# A nanobody against a DUF2442 domain-containing protein from Hoeflea

Target sequence: MTDSFPLVDVISARPREGQVLSLTFSTGEIGEISLAKMIETGGPMVEPLRDPAVFAQVFVELGAPAWPHGFDLDAIALYIDMRDRGLLRKPAA

Starting nanobody, numbered sequentially along the chain: QVQLVESGGGLVQAGGSLRLSCAASGRTFSNYNMAWFRQAPGKEREFVAAVAWYGRTKYADSVKGRFTISRDNAKNTVFLQMNSLKPEDTAVYYCAAGYMFAGSFSSGEFDYWGQGTQVTVSS

Structure prediction before any mutation:
């Protein structure tokens, strides 16, 4: 019953070249993350993302990046990984 | 690149308990969400429980309150504690591993699967 994960949402997700997402979190932090490894090894729900036109259709639904064919990402997983890898920053005021 | 081996299945009386284990080998166990699915004869494989690499859990409604998933990253092992077993829980149980960013625990998001372990619950 210990619930130690940060409660975060993604509030903006923008596609970039090379299967990268630029993310803004509800914490105000921003960063970029490559999904290339996920896309390289992923199964049927991830395979459409290999097409750059499909990848570019990303939008935010219920606090997470999602695609029209029904695949979505885990905002908490993204945040924790990006924080631990030093990929997040606070924007300059 | 992840190999999964289930154990702990067997025959048990209704109301009893079993604990399934899944030993993972290969690199980067901590980069994977882990799950249990089950399949009874003549039925489709169904989700049972999952634990994210960072620790969040999810359960099928049919097992909530009776089953507990856990993981031990030091031992590269995931467990399913099954209590208050019913004949309807009879199935082959499969351990599965999927990449860390996927947002749902559908079977299509799991890349690696064990061979299964039989659980039989007699009335």
């Amino acid at each position: 019953m210990t619930d130690s994960f940060p409660l975060v949402d993604v509030i903006s997700a923008r596609p970039r070249e090379g299967q990268v997402l630029s993310l803004t979190f509800s914490t105000g932090e921003i960063g970029e993350i490559s999904l290339a490894k996920m896309i390289e090894t992923g199964g049927p729900m991830v395979e459409p993302l290999r097409d750059p036109a499909v990848f570019a259709q990303v939008f935010v639904e219920l606090g997470a990046p999602a695609w029209p064919h029904g695949f979505d990402l885990d905002a908490i997983a993204l945040y924790i990984d990006m924080r631990d890898r030093g990929l997040l920053r606070k924007p300059a005021a | 690149q992840v190999q999964l081996v289930e154990s702990g299945g067997g025959l048990v009386q209704a109301g009893g308990s079993l604990r399934l284990s899944c030993a993972a080998s290969g690199r980067t166990f901590s980069n994977y969400n882990m799950a249990w699915f089950r399949q009874a004869p003549g039925k489709e494989r169904e989700f049972v429980a999952a634990v994210a690499w960072y620790g969040r859990t999810k359960y099928a409604d049919s097992v909530k309150g009776r089953f507990t998933i856990s993981r031990d990253n030091a031992k590269n092992t995931v467990f399913l504690q099954m209590n208050s077993l019913k004949p309807e829980d009879t199935a082959v149980y499969y351990c599965a591993a999927g990449y860390m960013f996927a947002g749902s625990f559908s079977s299509g998001e799991f890349d690696y699967w064990g061979q299964g372990t039989q659980v039989t619950v007699s009335s």

All structures and binding outcomes described here are computed predictions, not measurements.

## CDR2 and the ends of CDR3

With Y54G in CDR2 and D111Y in CDR3 in place, predicted binding falls sharply. In the starting design, Y54 lies against target F5, I76, A77 and I80 and hydrogen-bonds to target D74, while D111 hydrogen-bonds to the backbone of target G43. The variant has no reliable pose, so its contacts cannot be read. Removing the ring is a plausible cause, although the added bulk at 111 may also matter.

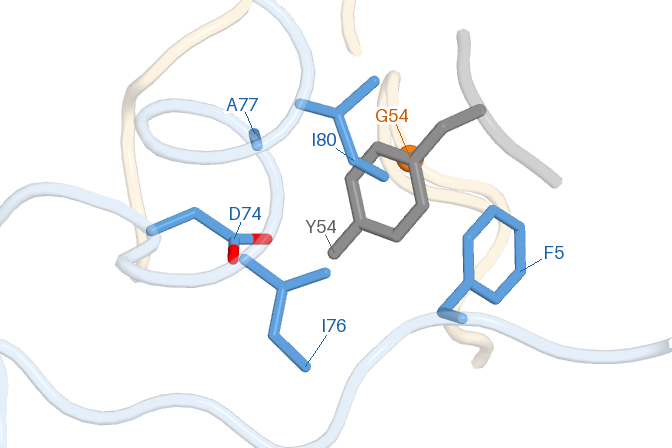
Y54G beside target F5, D74, I76, A77 and I80, with the old side chain gray, the new one orange and target residues blue. Throughout, dashed lines are the polar contacts of just the one model drawn; only those that persist from model to model count as bonds in the text.

All told, the D111G variant is predicted to bind the target more strongly. Glycine gives up the hydrogen bond to target G43 and only grazes the target's T41 to G43 stretch, but binder G108 gains a backbone hydrogen bond with target M45. A small, flexible residue may let CDR3 settle against this target loop. This variant becomes the working design.

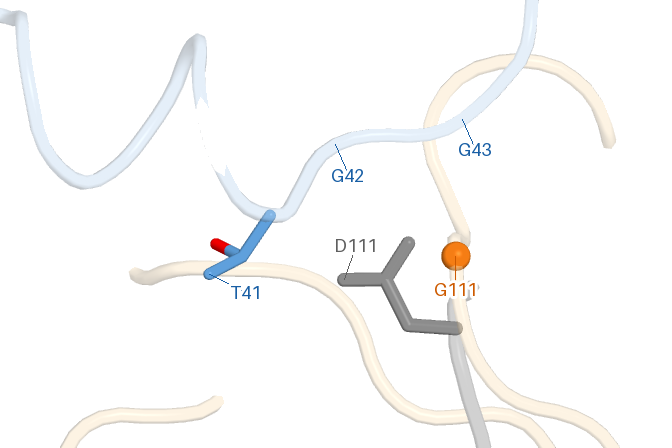
D111G beside target T41, G42 and G43.

The next variant pairs Y54K with G108P in CDR3, and its predicted binding is far worse. Lysine forms a salt bridge with target D84 but abandons the largely nonpolar patch that tyrosine covers. Proline keeps the backbone bond to target M45 and rests against that residue. The uncovered patch is the likelier explanation, though proline could also strain the loop.

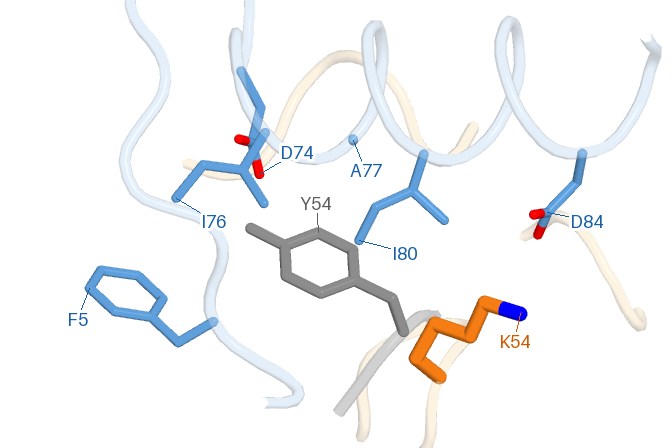
Y54K with target F5, D74, I76, A77, I80 and D84.

With Y99R in CDR3, the model has the target engaged far worse than by the working design. Tyrosine lies against K37 and M38 in a target helix, whereas arginine only brushes target M38 and T41. Binder F101 picks up contact with target M38, evidently too little to compensate. A flat ring probably suits this surface better than a flexible, positive side chain near a lysine.

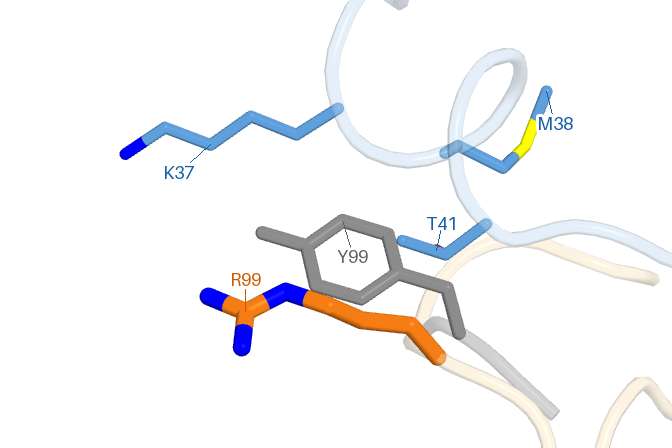
Y99R beside target K37, M38 and T41.

With G55V in CDR2, predicted binding falls. Glycine skims target D3 and F5, and valine skims only F5, a difference too small to explain the result. Glycine can adopt backbone angles that valine cannot, so the substitution may distort the turn next to binder Y54.

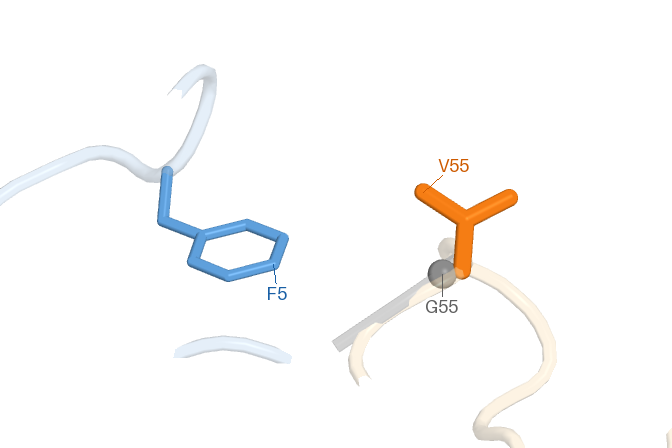
G55V beside target F5.

## CDR3 along the target's D72 to D74 segment

Taken together, G103A and S106L in CDR3 are predicted to make the nanobody bind more strongly. Alanine keeps the backbone hydrogen bond to target D72 and adds close contact with target D72, L73 and D74. Leucine lightly touches target M45, where serine has no lasting contact, and binder F101 reaches target M38. The added methyl group may fill a small gap, but neither substitution is tested alone. Both enter the working design.

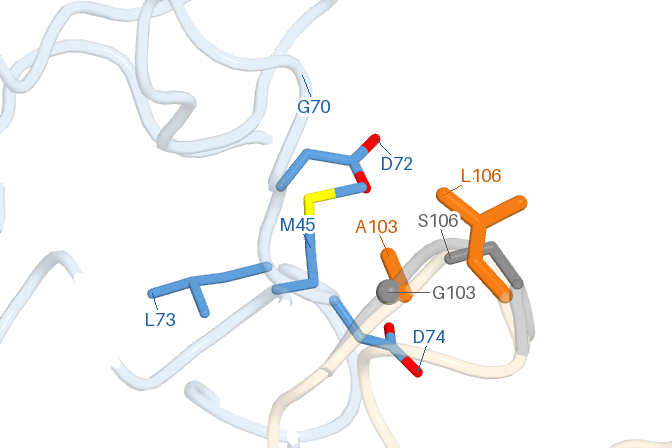
G103A and S106L with target M45, G70, D72, L73 and D74.

Combining T57W in CDR2 with E109Q in CDR3 gives a variant predicted to bind far worse. Position 57 makes no lasting target contact either way. Glutamine still rests on target M45 and F71 and removes a negative charge near target D72, which should help. However, the hydrogen bonds from binder S104 to target D72 and from binder G108 to target M45 disappear, while binder Y112 gains one to the backbone of target T41. This suggests that CDR3 shifts, for reasons the contacts leave unclear.

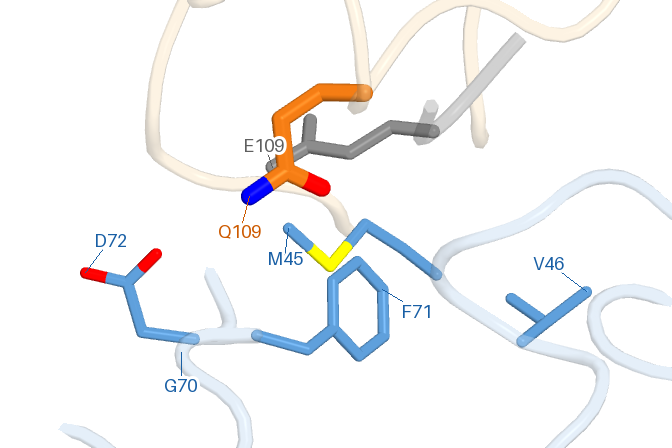
E109Q with target M45, V46, G70, F71 and D72.

With F101Q and Y112R in CDR3, the target is engaged far worse than by the working design, according to the prediction. F101 sits among target I33, L35, M38, A77, L78 and D81. Glutamine retains the backbone bond to target D74 but loses I33, A77 and D81, and binder S104 again loses its hydrogen bond. Arginine touches target T41 just as tyrosine does. The likelier problem is a polar amide in a mostly hydrophobic pocket.

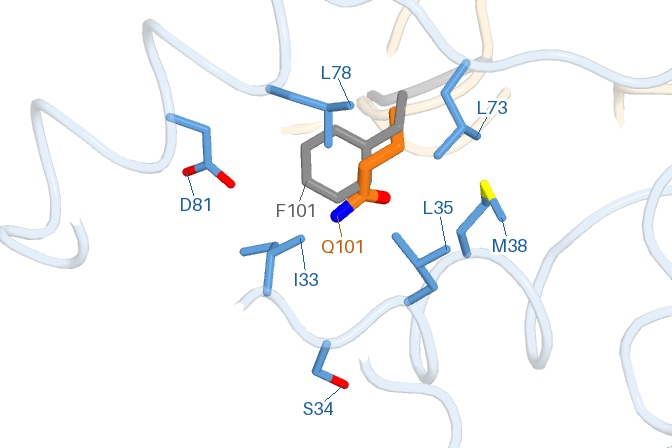
F101Q among target I33, S34, L35, M38, L73, L78 and D81.

## The surface around target D74

With Y32D in CDR1 and Y54F in place, predicted binding drops steeply. Position 32 loses its faint contact with target K37 and T41. Phenylalanine still covers target F5, I76, A77 and I80, but without a hydroxyl it loses the hydrogen bond and contact with target D74. That bond may be important, although Y32D could share the responsibility.

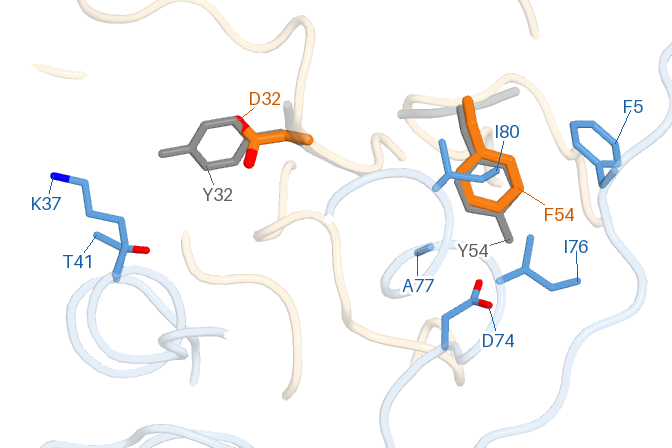
Y54F and Y32D with target F5, K37, T41, D74, I76, A77 and I80.

Overall, the variant carrying Y54A, R56V, A103I and S104R is expected to bind much more weakly. In CDR2, alanine retains only target F5, which position 56 also continues to touch. In CDR3, R104 replaces a hydrogen bond to target D72 with a salt bridge, but I103 loses the backbone bond to D72 and contact with target L73. The branched side chain may be too large to lie so close to the target's strand. As with Y54K, a new charge pair does not offset the accompanying changes.

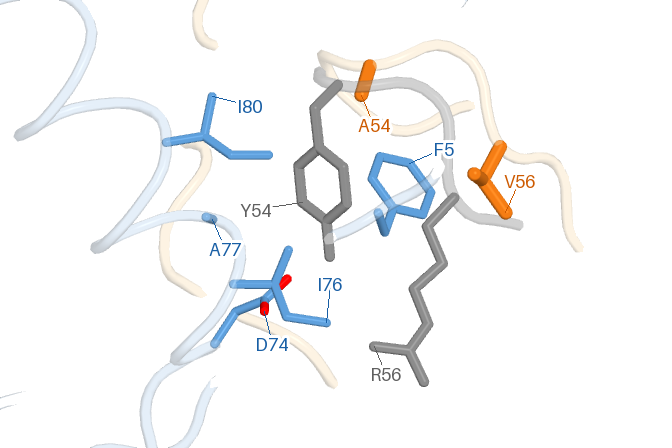
Y54A and R56V beside target F5, D74, I76, A77 and I80.

A variant with A52Y in CDR2 and A102Q, E109D and G111H in CDR3 is predicted to bind far worse. Y52 newly grazes target D74, Q102 keeps contact with target F71, and H111 hydrogen-bonds to the backbone of target T41. The shorter D109, however, loses target F71 and scarcely reaches M45. Binder Y54, F101 and S104 also lose interactions, so the cost appears to be spread across both loops.

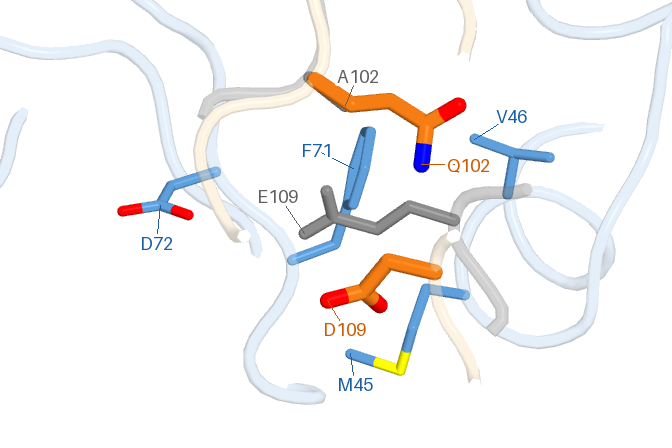
E109D and A102Q with target M45, V46, F71 and D72.

With Y54F joined by A102G, F110M and Y112F in CDR3, modelled engagement is far poorer than in the working design. No dependable pose emerges. The substitutions remove the hydroxyl that bonds to target D74, the methyl against target F71, a ring near target G43 and the hydroxyl of the tyrosine beside target T41. Their separate effects cannot be resolved.

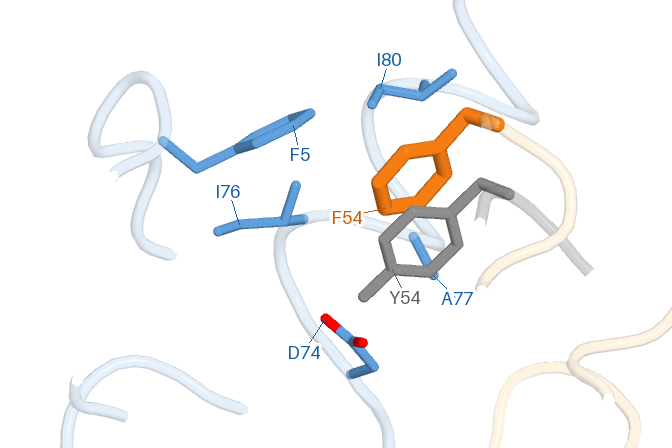
Y54F beside target F5, D74, I76, A77 and I80.

## The pocket at target L35 and L78 and its surroundings

With F101I and F110I in CDR3, predicted binding falls sharply. This variant also lacks a reliable pose. F110 has only glancing contact with target G43, whereas F101 fills the pocket, so suspicion falls mainly on position 101. Isoleucine is hydrophobic but shorter and branched, and it may not match the reach of a ring.

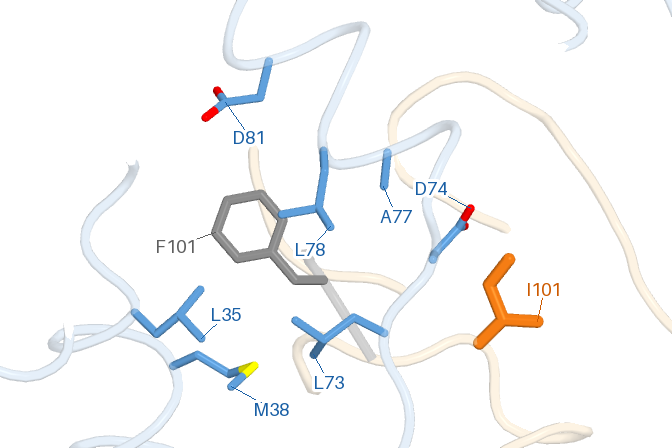
F101I, laid onto the earlier design's pose, with target L35, M38, L73, D74, A77, L78 and D81.

All told, the variant carrying A52R, R56L, F101Y and E109A is predicted to bind more strongly. In CDR2, R52 forms a salt bridge with target D74, which alanine does not reach, and leucine maintains contact with target F5. Y101 gives up target M38 and A77 but stays in the pocket, keeps its backbone bond and adds hydrogen bonds to target D81 and R85. A109 trades firmer contact with target M45 and F71 for removal of the negative charge near D72. Binder S104 loses its hydrogen bond, while Y99 gains target T41 and L106 settles onto target M45. Better polar pairing plausibly explains the gain, and all four substitutions pass into the working design.

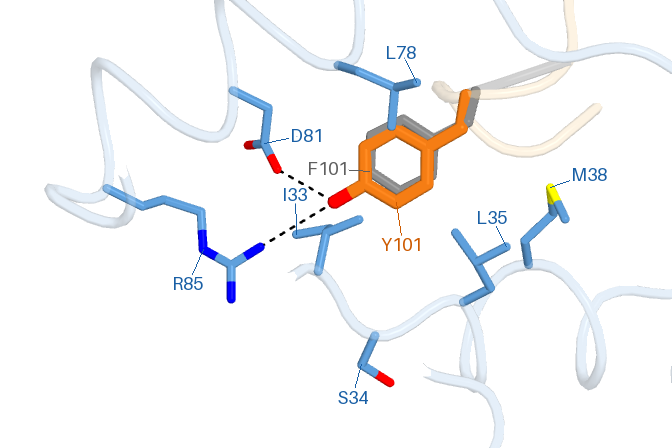
F101Y among target I33, S34, L35, M38, L78, D81 and R85.

Introducing Y54F, L56D, Y99W and F110N together yields much worse predicted binding. W99 preserves the contacts of tyrosine, and D56 still touches target F5, though a charge suits that ring poorly. F54 loses target D74 and I76. N110 moves onto target M45, while binder L106 and G108 lose their hold on it. Both the missing hydroxyl and this CDR3 rearrangement could contribute.

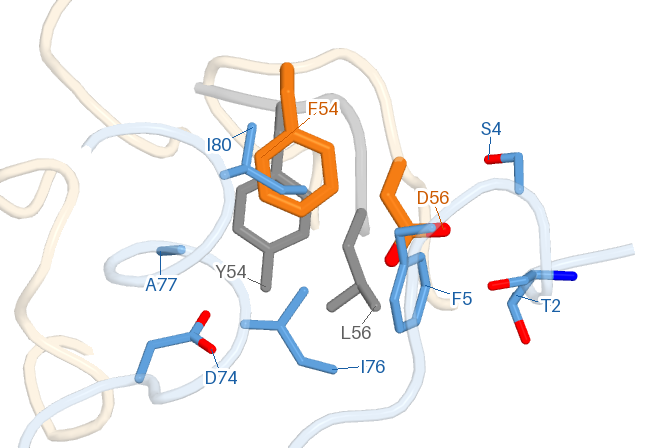
Y54F and L56D with target T2, S4, F5, D74, I76, A77 and I80.

With Y99F, A109N, F110S and Y112K in CDR3, the target is predicted to be engaged far worse than by the working design. F99 keeps target K37, M38 and T41, but N109 and K112 make no lasting contact, and S110 only brushes target P44. Binder L106 and G108 again release target M45, and A103 loses contact with target D74. Although F110 itself hardly touches the target, its ring may support the shape of the loop.

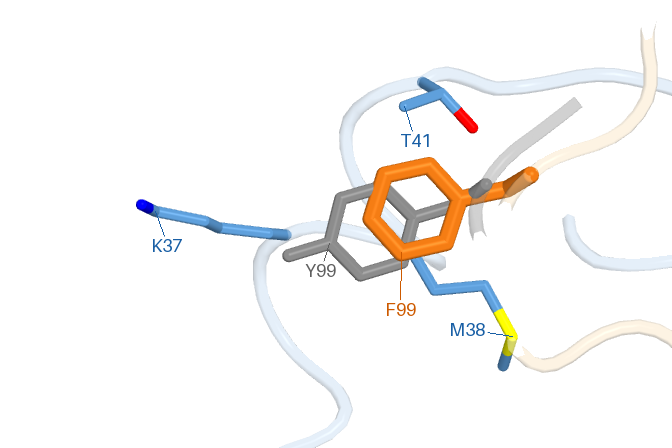
Y99F beside target K37, M38 and T41.

With W53F and L56S in CDR2 and Y101W and A103S in CDR3, predicted binding falls. The smaller F53 keeps target A77 and I80 but loses D81. Both serines preserve the earlier contacts. W101 touches more of the pocket and still bonds to target D81, yet loses the hydrogen bond to R85, and binder Y99 loses target T41. Broader contact in the pocket is not enough to offset the other changes.

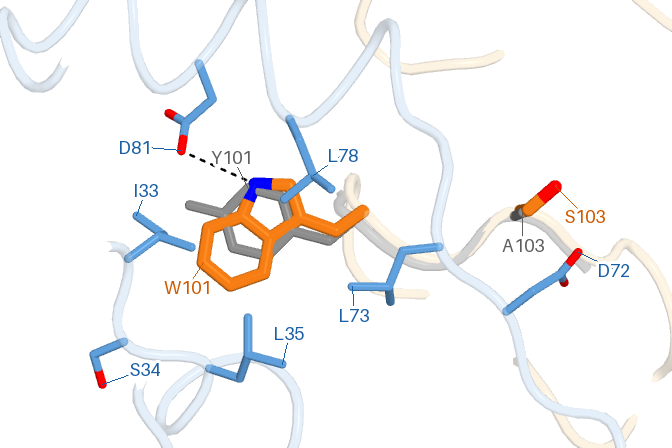
Y101W and A103S with target I33, S34, L35, D72, L73, L78 and D81.

On balance, the R52N variant is predicted to bind more weakly. The shorter, neutral asparagine only grazes target D74, and the salt bridge is gone. Binder Y101 gains contact with target M38 without making up the difference. Because this substitution stands alone, it supports a real contribution from the arginine.

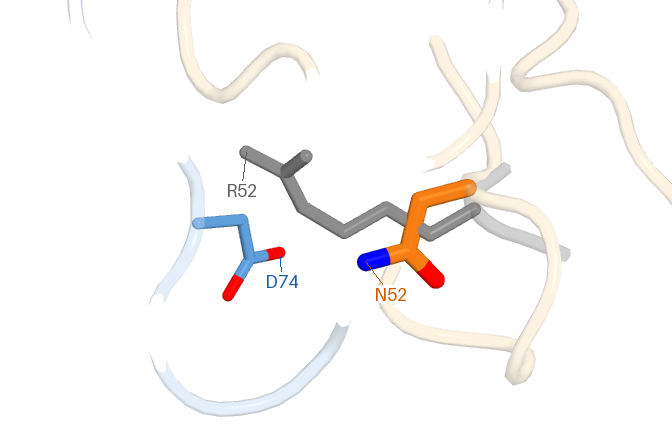
R52N beside target D74.

## What this target wants from a binder

The best design overall carries A52R, R56L, F101Y, G103A, S106L, E109A and D111G. It has a confidently modelled interface and is predicted to bind far better than the starting nanobody.

Final sequence: QVQLVESGGGLVQAGGSLRLSCAASGRTFSNYNMAWFRQAPGKEREFVAAVRWYGLTKYADSVKGRFTISRDNAKNTVFLQMNSLKPEDTAVYYCAAGYMYAASFLSGAFGYWGQGTQVTVSS

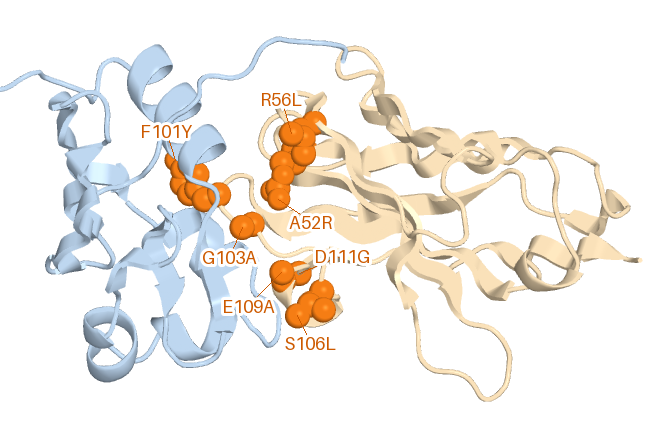
The final complex, with the target pale blue, the binder pale orange and side chains that differ from the start as orange spheres.

In CDR2, the predictions favor a long, positive residue at 52 to pair with target D74, tryptophan at 53 against the target's A77 to D81 helix, and glycine at 55. They favor tyrosine at 54, whose ring covers the nonpolar patch while its hydroxyl reaches target D74. Every variant replacing it fares far worse, although each also carries other substitutions.

In CDR3, the predictions favor an aromatic ring at 99 against target K37 and M38, and another at 101 between target L35 and L78, where tyrosine can also bond to target D81 and R85. Alanine at 103 fits beside the target's strand while preserving backbone pairing. L106 and the G108 backbone hold target M45, small uncharged residues suit 109 and 111, and Y112 rests on target T41.

The changes to avoid, on these predictions, are replacing the central rings with charged, polar or smaller side chains, crowding position 103, and disturbing the loop that meets target M45. A new salt bridge appears worthwhile when the existing packing and backbone hydrogen bonds largely survive alongside it.